A helical minibinder against an archaeal methyltransferase domain

A site made mostly of loops poses an awkward chemical problem: a binder must cover exposed hydrophobic side chains while accommodating charges of both signs nearby. The target here was an archaeal protein containing a methyltransferase small domain, and the binder was a 75-residue helical miniprotein. All structures and effects on binding are a prediction model's presumably reasonable guesses, and none was measured.

Target sequence: MTLYEPQEDSFLLNKYVRQYAQGKILDMGTGTGLQAVTAMEDPENEVLAIDINPEAVEYVKNKGVNAIQSDLFENVKDKFDLIIFNPPYLPEDPREPEDSKLATTGGKKGDEILKKFLSQAKDHLNKNGKILVVISNLTGKPEELFKDYSWKLLEKEEIFMETLSVYILNQS

Starting binder sequence: DIEEREEFLEFLIKLVEDIIKEYKEENPGKVTLKDVMKRDSDFFKKNGYHPLIEPYEIRVLAEKIKIIFKKIILN

Backbone model:
Amino acid sequence: MTLYEPQEDSFLLNKYVRQYAQGKILDMGTGTGLQAVTAMEDPENEVLAIDINPEAVEYVKNKGVNAIQSDLFENVKDKFDLIIFNPPYLPEDPREPEDSKLATTGGKKGDEILKKFLSQAKDHLNKNGKILVVISNLTGKPEELFKDYSWKLLEKEEIFMETLSVYILNQS
Amino acid sequence: DIEEREEFLEFLIKLVEDIIKEYKEENPGKVTLKDVMKRDSDFFKKNGYHPLIEPYEIRVLAEKIKIIFKKIILN
Repeated sequence: MTLYEPQEDSFLLNKYVRQYAQGKILDMGTGTGLQAVTAMEDPENEVLAIDINPEAVEYVKNKGVNAIQSDLFENVKDKFDLIIFNPPYLPEDPREPEDSKLATTGGKKGDEILKKFLSQAKDHLNKNGKILVVISNLTGKPEELFKDYSWKLLEKEEIFMETLSVYILNQS
Repeated sequence: DIEEREEFLEFLIKLVEDIIKEYKEENPGKVTLKDVMKRDSDFFKKNGYHPLIEPYEIRVLAEKIKIIFKKIILN
């Protein structure tokens, strides 16, 4: 399987999914479906999972998750009460195999996919809808990355040479 | 170049292994993965390695730490 396996970032993010997932939920970049499956634990939630990788889409469908293939919001028309995203954040590296770059690379500087996501997400939030997102200090600082949102730090976790941080974002 | 980066990465992996072995000797019986990751991070920061290590290399080293921890600490 070539899917992104859950790591420290996925688990840290997951700690907050139950707390914030109420209503219509989008799991952007679902991978193996960790966040989507957690959000589905409340049967009143309506969960949609999205991945650009068709293998991830088929994988989570087999787990009973409603999923579609999309490049960010390209194939998404609906609005959501919570959008969950664990963005790829690494700068491009020629040593990394091409098939793994899809899951890890956030562009040349590592922040381009996150920035594109945030600009598109505004059109897909219901009133009082929120974004639950994890970032690394390698991606950038919240003051720049989330400048068009109000944001609150939920938790930081120190790992090898990185600080992972989970934020809840609201439209400002 | 790529060959120089790979040689540097191999050097860092050996350094990580040495740091973990030393930490185990200093702390017999009570070493966790979190402690190992913090010890290695602190060593690299204090000795000026952080700015020399590229993001891809951080991920490779983190995975090697997990493998070395299992081999040396949990065996």

At the start, the binder's second and third helices surrounded the target's Phe160, with Met161 covered alongside. The first helix and the beginning of the third met the target loop carrying Asp93, Arg95 and Glu96. Farther along the third helix, the binder's Arg59 reached the target's Tyr89 and Leu90, and its Lys66 reached Gln7 and Glu8. Each mutant carried a pair of edits and was compared with the best design so far.

The first mutant changed glutamate 6 to aspartate and methionine 37 to leucine, and computed binding went down sharply. In the first helix, the shorter Asp6 no longer rested against the target's Arg95. In the second, branched Leu37 only grazed the target's Phe160, which methionine had covered. The binder shifted and lost other contacts with Arg95, suggesting that reach mattered at one or both positions.

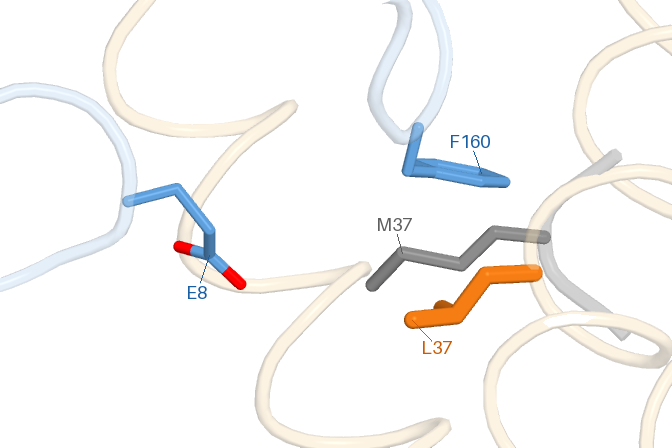
Methionine 37 to leucine near the target's Glu8 and Phe160, with the old side chain gray, the new one orange and target residues blue, as in all close-ups. These views use one predicted model apiece and draw its polar contacts as dashes; a bond that most other predictions lack is treated as absent in the text.

Changing isoleucine 2 to valine and glutamate 54 to aspartate left predicted binding about the same. Val2 gave up contact with the target's Pro94 and Arg95, apparently at little cost. Asp54, in the loop before the third helix, kept both the salt bridge to the target's Arg95 and the uneasy proximity to Asp93. The starting design was retained.

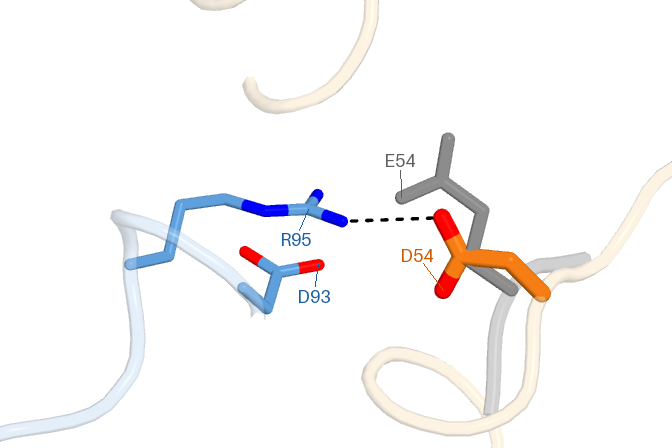
Glutamate 54 to aspartate, with the target's Asp93 and Arg95.

Arginine 59 to lysine and alanine 62 to glutamine, both in the third helix, were together predicted to strengthen binding. Lys59 preserved the hydrogen bond to the target's Tyr89 and the packing on Leu90, and added a salt bridge to Glu162. Where alanine had touched only the target's Phe160, Gln62 also lay against Ile159 and hydrogen bonded to Glu162 and the Phe160 backbone. These polar partnerships probably outweighed some lost contact with Arg95. Both edits were carried forward.

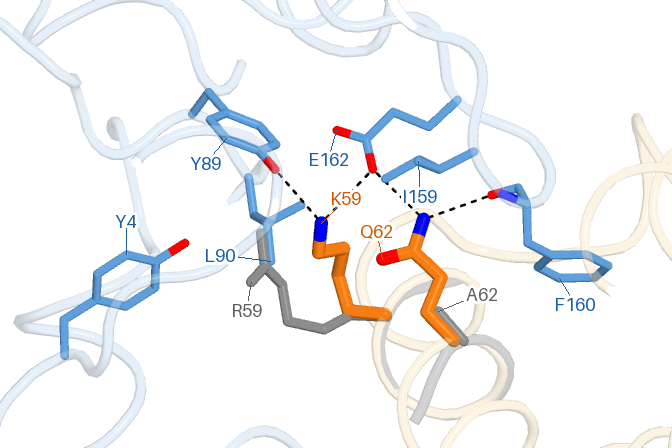
Arginine 59 to lysine and alanine 62 to glutamine, with the target's Tyr89, Leu90, Ile159, Phe160 and Glu162.

With serine 41 to glutamine and lysine 71 to glutamate, computed binding hardly moved. In the second helix, Gln41 did what serine had done, touching the target's Phe160 and hydrogen bonding to the Met161 backbone. Position 71, late in the third helix, had no lasting target contact with either charge. Neither edit was kept.

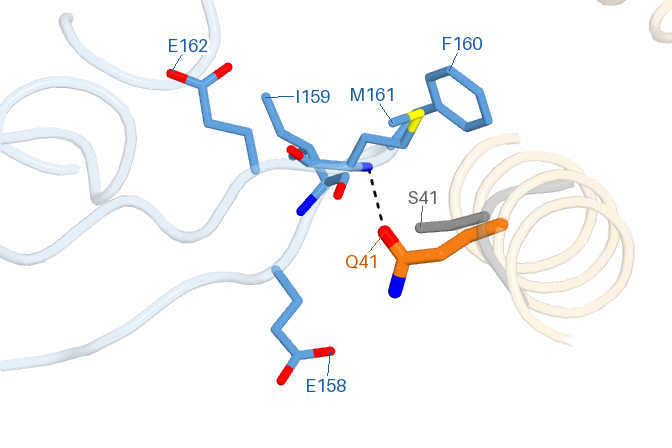
Serine 41 to glutamine beside the target's Glu158 through Glu162.

Phenylalanine 44 to aspartate with leucine 61 to tyrosine was computed to be highly unfavorable. Phe44, in the second helix, had covered the target's Phe160 and Met161, while Leu61 met Phe160 from the third. The mutant could not be placed reliably, so its contacts are unknown. A charge and a bulky phenol plausibly suited this hydrophobic pocket poorly.

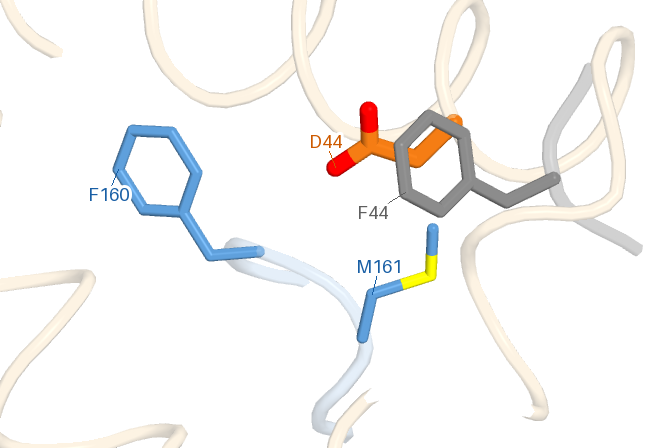
Phenylalanine 44 to aspartate, with the target's Phe160 and Met161.

A mutant combining leucine 61 to phenylalanine and glutamine 62 to tyrosine was predicted to weaken binding greatly. Again the placement was uncertain. The added rings may have crowded the target's Phe160, and tyrosine could hardly have reproduced the hydrogen bonding of the Gln62 amide. Both aromatic replacements of Leu61 thus accompanied large predicted losses, though neither was tested alone.

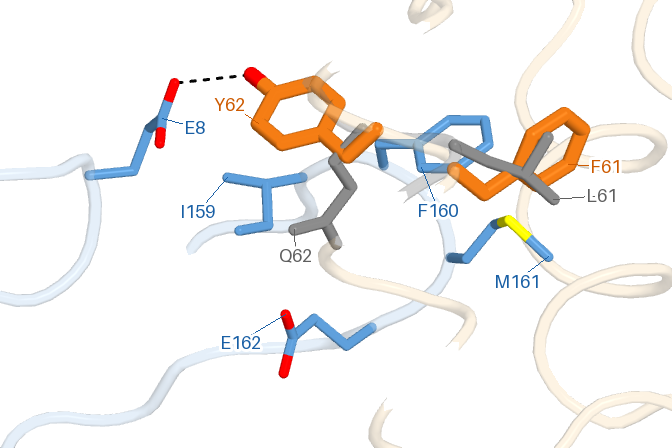
Glutamine 62 to tyrosine and leucine 61 to phenylalanine, with the target's Glu8 and Ile159 through Glu162.

When aspartate 40 was changed to asparagine and glutamate 54 to leucine, computed binding went up. Asn40, in the second helix, lay against the target's Phe160 as aspartate had. Glu54 by then only brushed the target's Arg95, and leucine did likewise. Elsewhere, the binder's Ile2 and Glu6 settled against Arg95, with Glu6 forming a salt bridge. Direct contacts at the edited positions do not explain the gain, although shedding negative charge beside an aromatic ring or near an acidic loop may have helped. This became the best design so far.

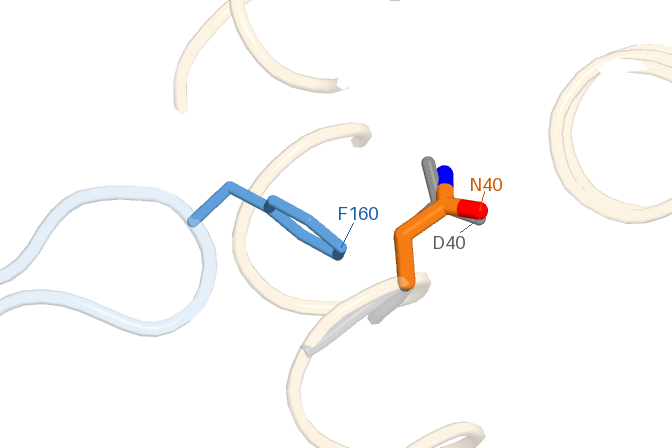
Aspartate 40 to asparagine beside the target's Phe160.

Arginine 5 to glutamate, paired with leucine 54 to isoleucine, was computed to be unfavorable. The first edit removed a positive charge near the target's Arg95, but Glu5 only packed against that residue, without a salt bridge. Ile54 gained contact with the target's Asp93 and Arg95. Meanwhile the binder's Ile2 and Glu6 lost Arg95, probably a poor exchange.

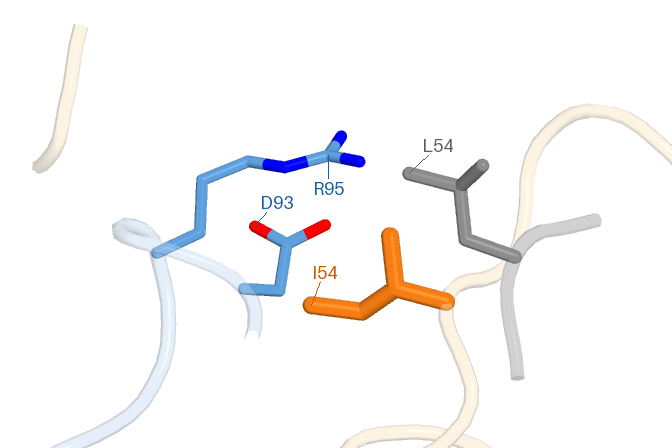
Leucine 54 to isoleucine, with the target's Asp93 and Arg95.

Predicted binding also went down with isoleucine 2 to tryptophan and leucine 54 to arginine. Trp2 touched the target's Arg95 but not Pro94, and Arg54 brought a like charge close to Arg95. Repulsion may have disturbed that residue, which lost its salt bridge to the binder's Glu6 and its backbone hydrogen bond to the binder's Tyr56.

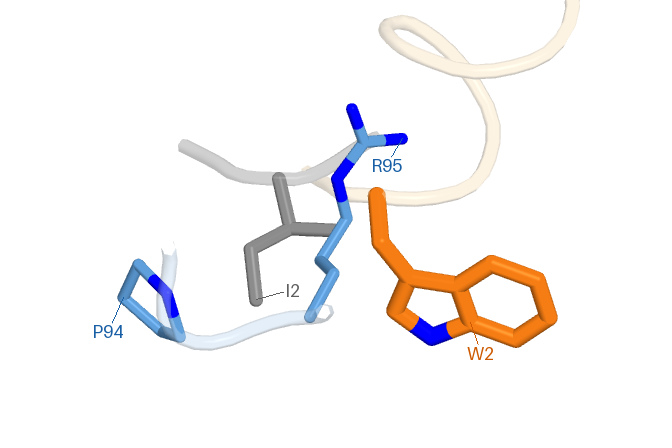
Isoleucine 2 to tryptophan, with the target's Pro94 and Arg95.

The combination of glutamate 6 to aspartate and lysine 59 to glutamate was predicted to weaken binding severely. Asp6 still paired with the target's Arg95, though it no longer packed against it. Glu59 lost the bonds to the target's Tyr89 and Glu162 and scarcely met Leu90, and the binder moved. Putting an acid where lysine had complemented Glu162 was a likely cause, although the other edit may have contributed.

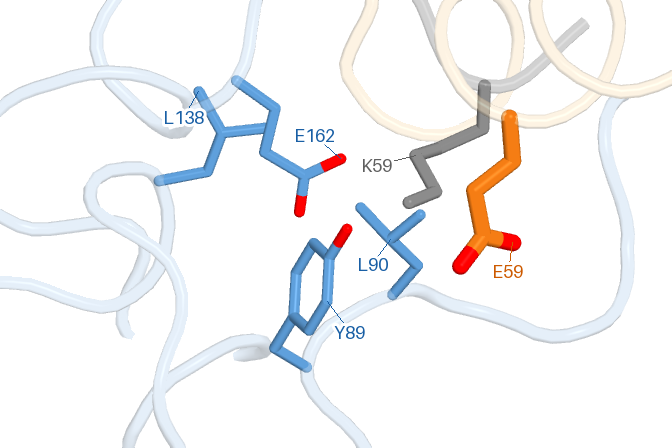
Lysine 59 to glutamate, with the target's Tyr89, Leu90, Leu138 and Glu162.

For glutamate 6 to aspartate together with glutamate 57 to arginine, computed binding fell steeply. Glu6 and Glu57 had held the target's Arg95 from the first and third helices, each by packing and a salt bridge. Neither replacement kept a stable target contact, presumably because one was too short and the other carried the same charge as Arg95.

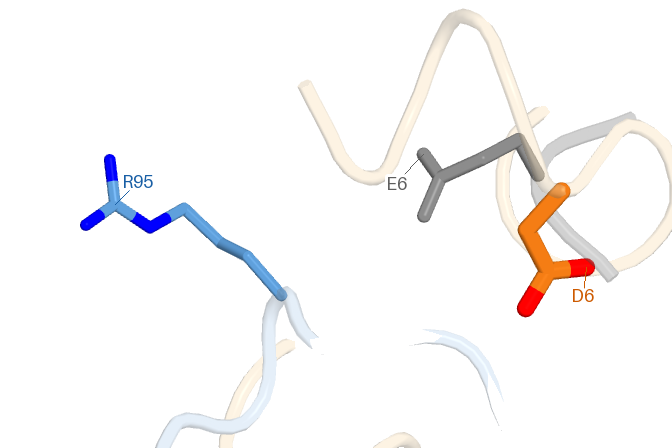
Glutamate 6 to aspartate, with the target's Arg95.

Arginine 5 to glutamine and isoleucine 65 to leucine lowered computed binding. Gln5 replaced a like-charge encounter with packing on the target's Arg95, yet the binder's Glu6 lost its salt bridge there. Leu65, in the third helix, still touched the target's Phe160, while the binder's Gln62 slipped off Ile159. The cost seemed to lie with the neighbors of the edited residues.

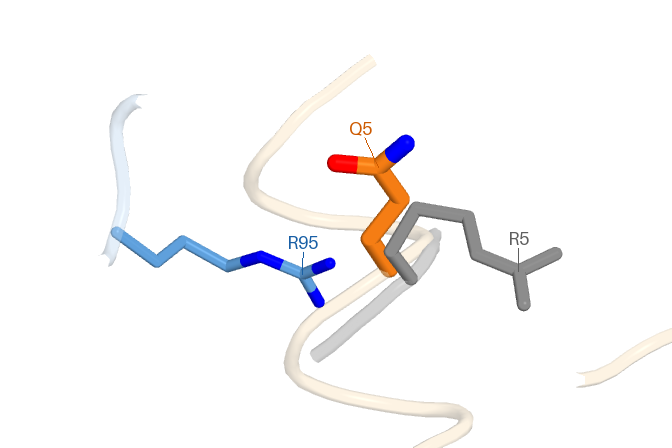
Arginine 5 to glutamine, with the target's Arg95.

Changing histidine 50 to tryptophan and glutamate 57 to glutamine was predicted to weaken binding. In the binder's loop, Trp50 lay on the target's Met161 as histidine had, finding no new partner. Neutral Gln57 let go of the target's Arg95, and the bonds from the binder's Glu6 and Tyr56 to that residue disappeared too. As with arginine at position 57, the missing carboxylate offered a plausible explanation.

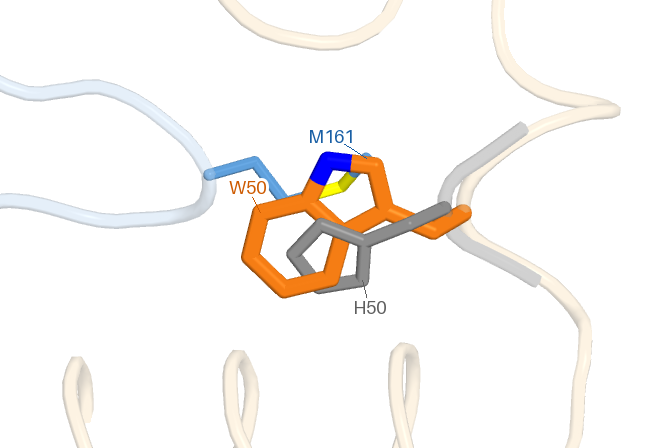
Histidine 50 to tryptophan beside the target's Met161.

A large drop in computed binding followed tyrosine 56 to lysine with lysine 66 to histidine. Tyr56, early in the third helix, had spread across the target's Asp93, Arg95 and Glu96 and hydrogen bonded to the Arg95 backbone. Lys56 instead bonded to the backbone of the target's Ser100. His66 reduced a salt bridge with the target's Glu8 to a hydrogen bond, so both ends of this helical face probably loosened.

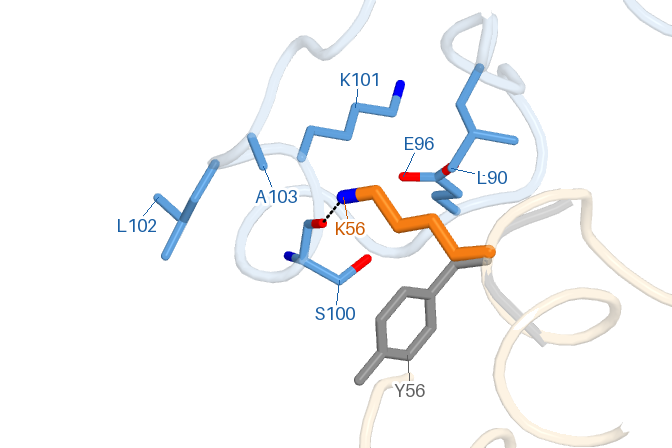
Tyrosine 56 to lysine, with the old binder laid onto the new pose and the target's Leu90, Glu96 and Ser100 through Ala103.

Tyrosine 56 to arginine and glutamate 63 to glutamine proved unfavorable in the computation. Arg56 left the tyrosine's partners for the target's Leu102, and the binder's first helix lost contact with Arg95. In the third helix, Gln63 hydrogen bonded to the target's Gln7, which glutamate had only skimmed, but this apparently did not compensate.

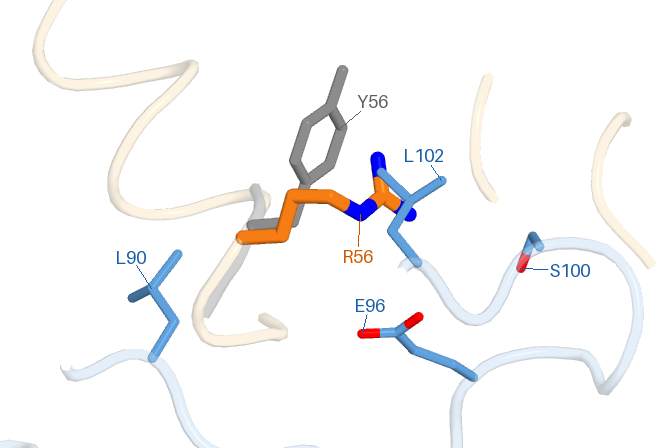
Tyrosine 56 to arginine, with the old binder laid onto the new pose and the target's Leu90, Glu96, Ser100 and Leu102.

With arginine 5 to tryptophan and isoleucine 65 to methionine, computed binding went down. Met65 maintained contact with the target's Phe160. Trp5 leaned on the target's Arg95, while the binder's Ile2 and Glu6 lost it. Every replacement of Arg5 had now touched Arg95 as the Glu6 salt bridge vanished, suggesting competition for the same side chain.

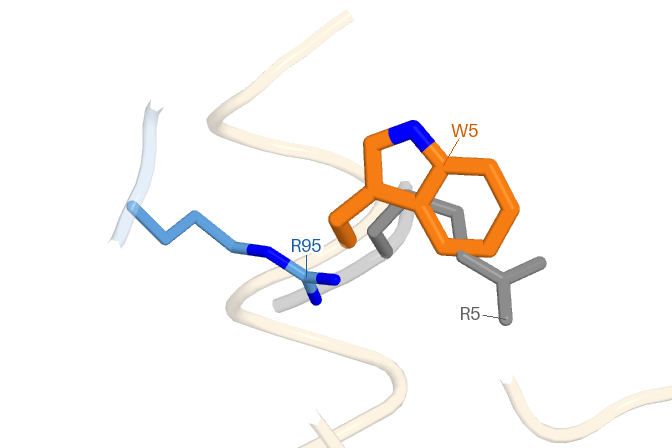
Arginine 5 to tryptophan, with the target's Arg95.

Methionine 37 to arginine and lysine 59 to arginine were jointly predicted to weaken binding. Arg37 gained a salt bridge to the target's Glu8 and stayed on Ile159, but left Phe160. Arg59 kept the target's Leu90 while losing Tyr89 and Glu162. Since arginine had not paired with Glu162 in the starting design either, lysine may have fitted that spot better.

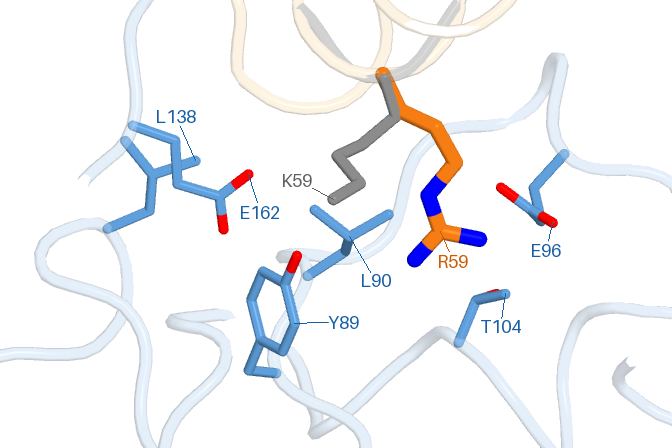
Lysine 59 to arginine, with the target's Tyr89, Leu90, Glu96, Thr104, Leu138 and Glu162.

Glutamate 6 to arginine with tyrosine 56 to alanine was computed to be unfavorable. Arg6 made no lasting contact where glutamate had paired with the target's Arg95. Ala56 touched the target's Leu102 in place of Asp93, Arg95 and Glu96. Like lysine and arginine before it, alanine did not reproduce the tyrosine's broad contact with this loop.

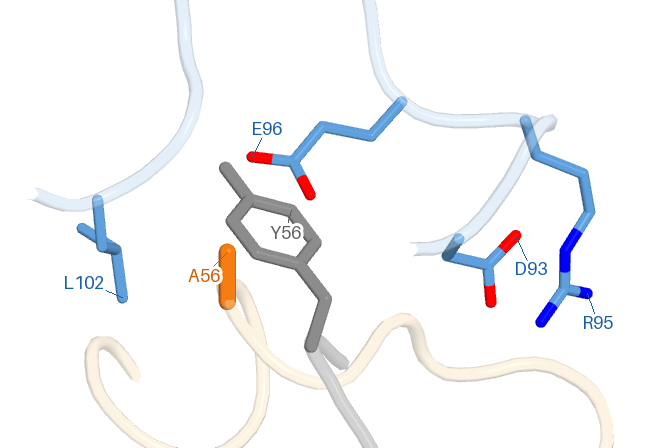
Tyrosine 56 to alanine, with the target's Asp93, Arg95, Glu96 and Leu102.

The best design overall was the seventh mutant, which carried aspartate 40 to asparagine, glutamate 54 to leucine, arginine 59 to lysine and alanine 62 to glutamine. Its interface was modelled with confidence, and its predicted binding was much stronger than that of the starting design.

Final binder sequence: DIEEREEFLEFLIKLVEDIIKEYKEENPGKVTLKDVMKRNSDFFKKNGYHPLILPYEIKVLQEKIKIIFKKIILN

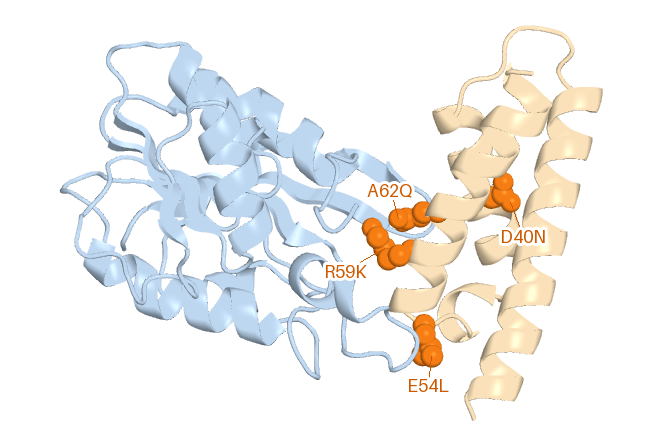
The whole final complex, with the target pale blue, the binder pale orange and the side chains that differ from the start as orange spheres.

Because edits came in pairs, individual preferences remain inferences. Around the target's Phe160 and Met161, the predictions favored a largely hydrophobic enclosure from the binder's Met37, Phe44, Ile58, Leu61 and Ile65, with neutral Asn40 at its edge. Beside it they favored Lys59 and Gln62, which combined packing with polar bonds to the target's Tyr89, Glu162 and Phe160 backbone, and Lys66 opposite the target's Glu8. At the target's Arg95 loop, they favored the ring of Tyr56 and long acidic side chains at binder positions 6 and 57, with leucine at 54.

The predictions argued against charge at binder positions 37 and 44, aromatic bulk at 61 and 62, an acid at 59, and new positive charges near the target's Arg95. They also disfavored added contacts with Arg95 that came at the expense of its salt bridge to the binder's Glu6.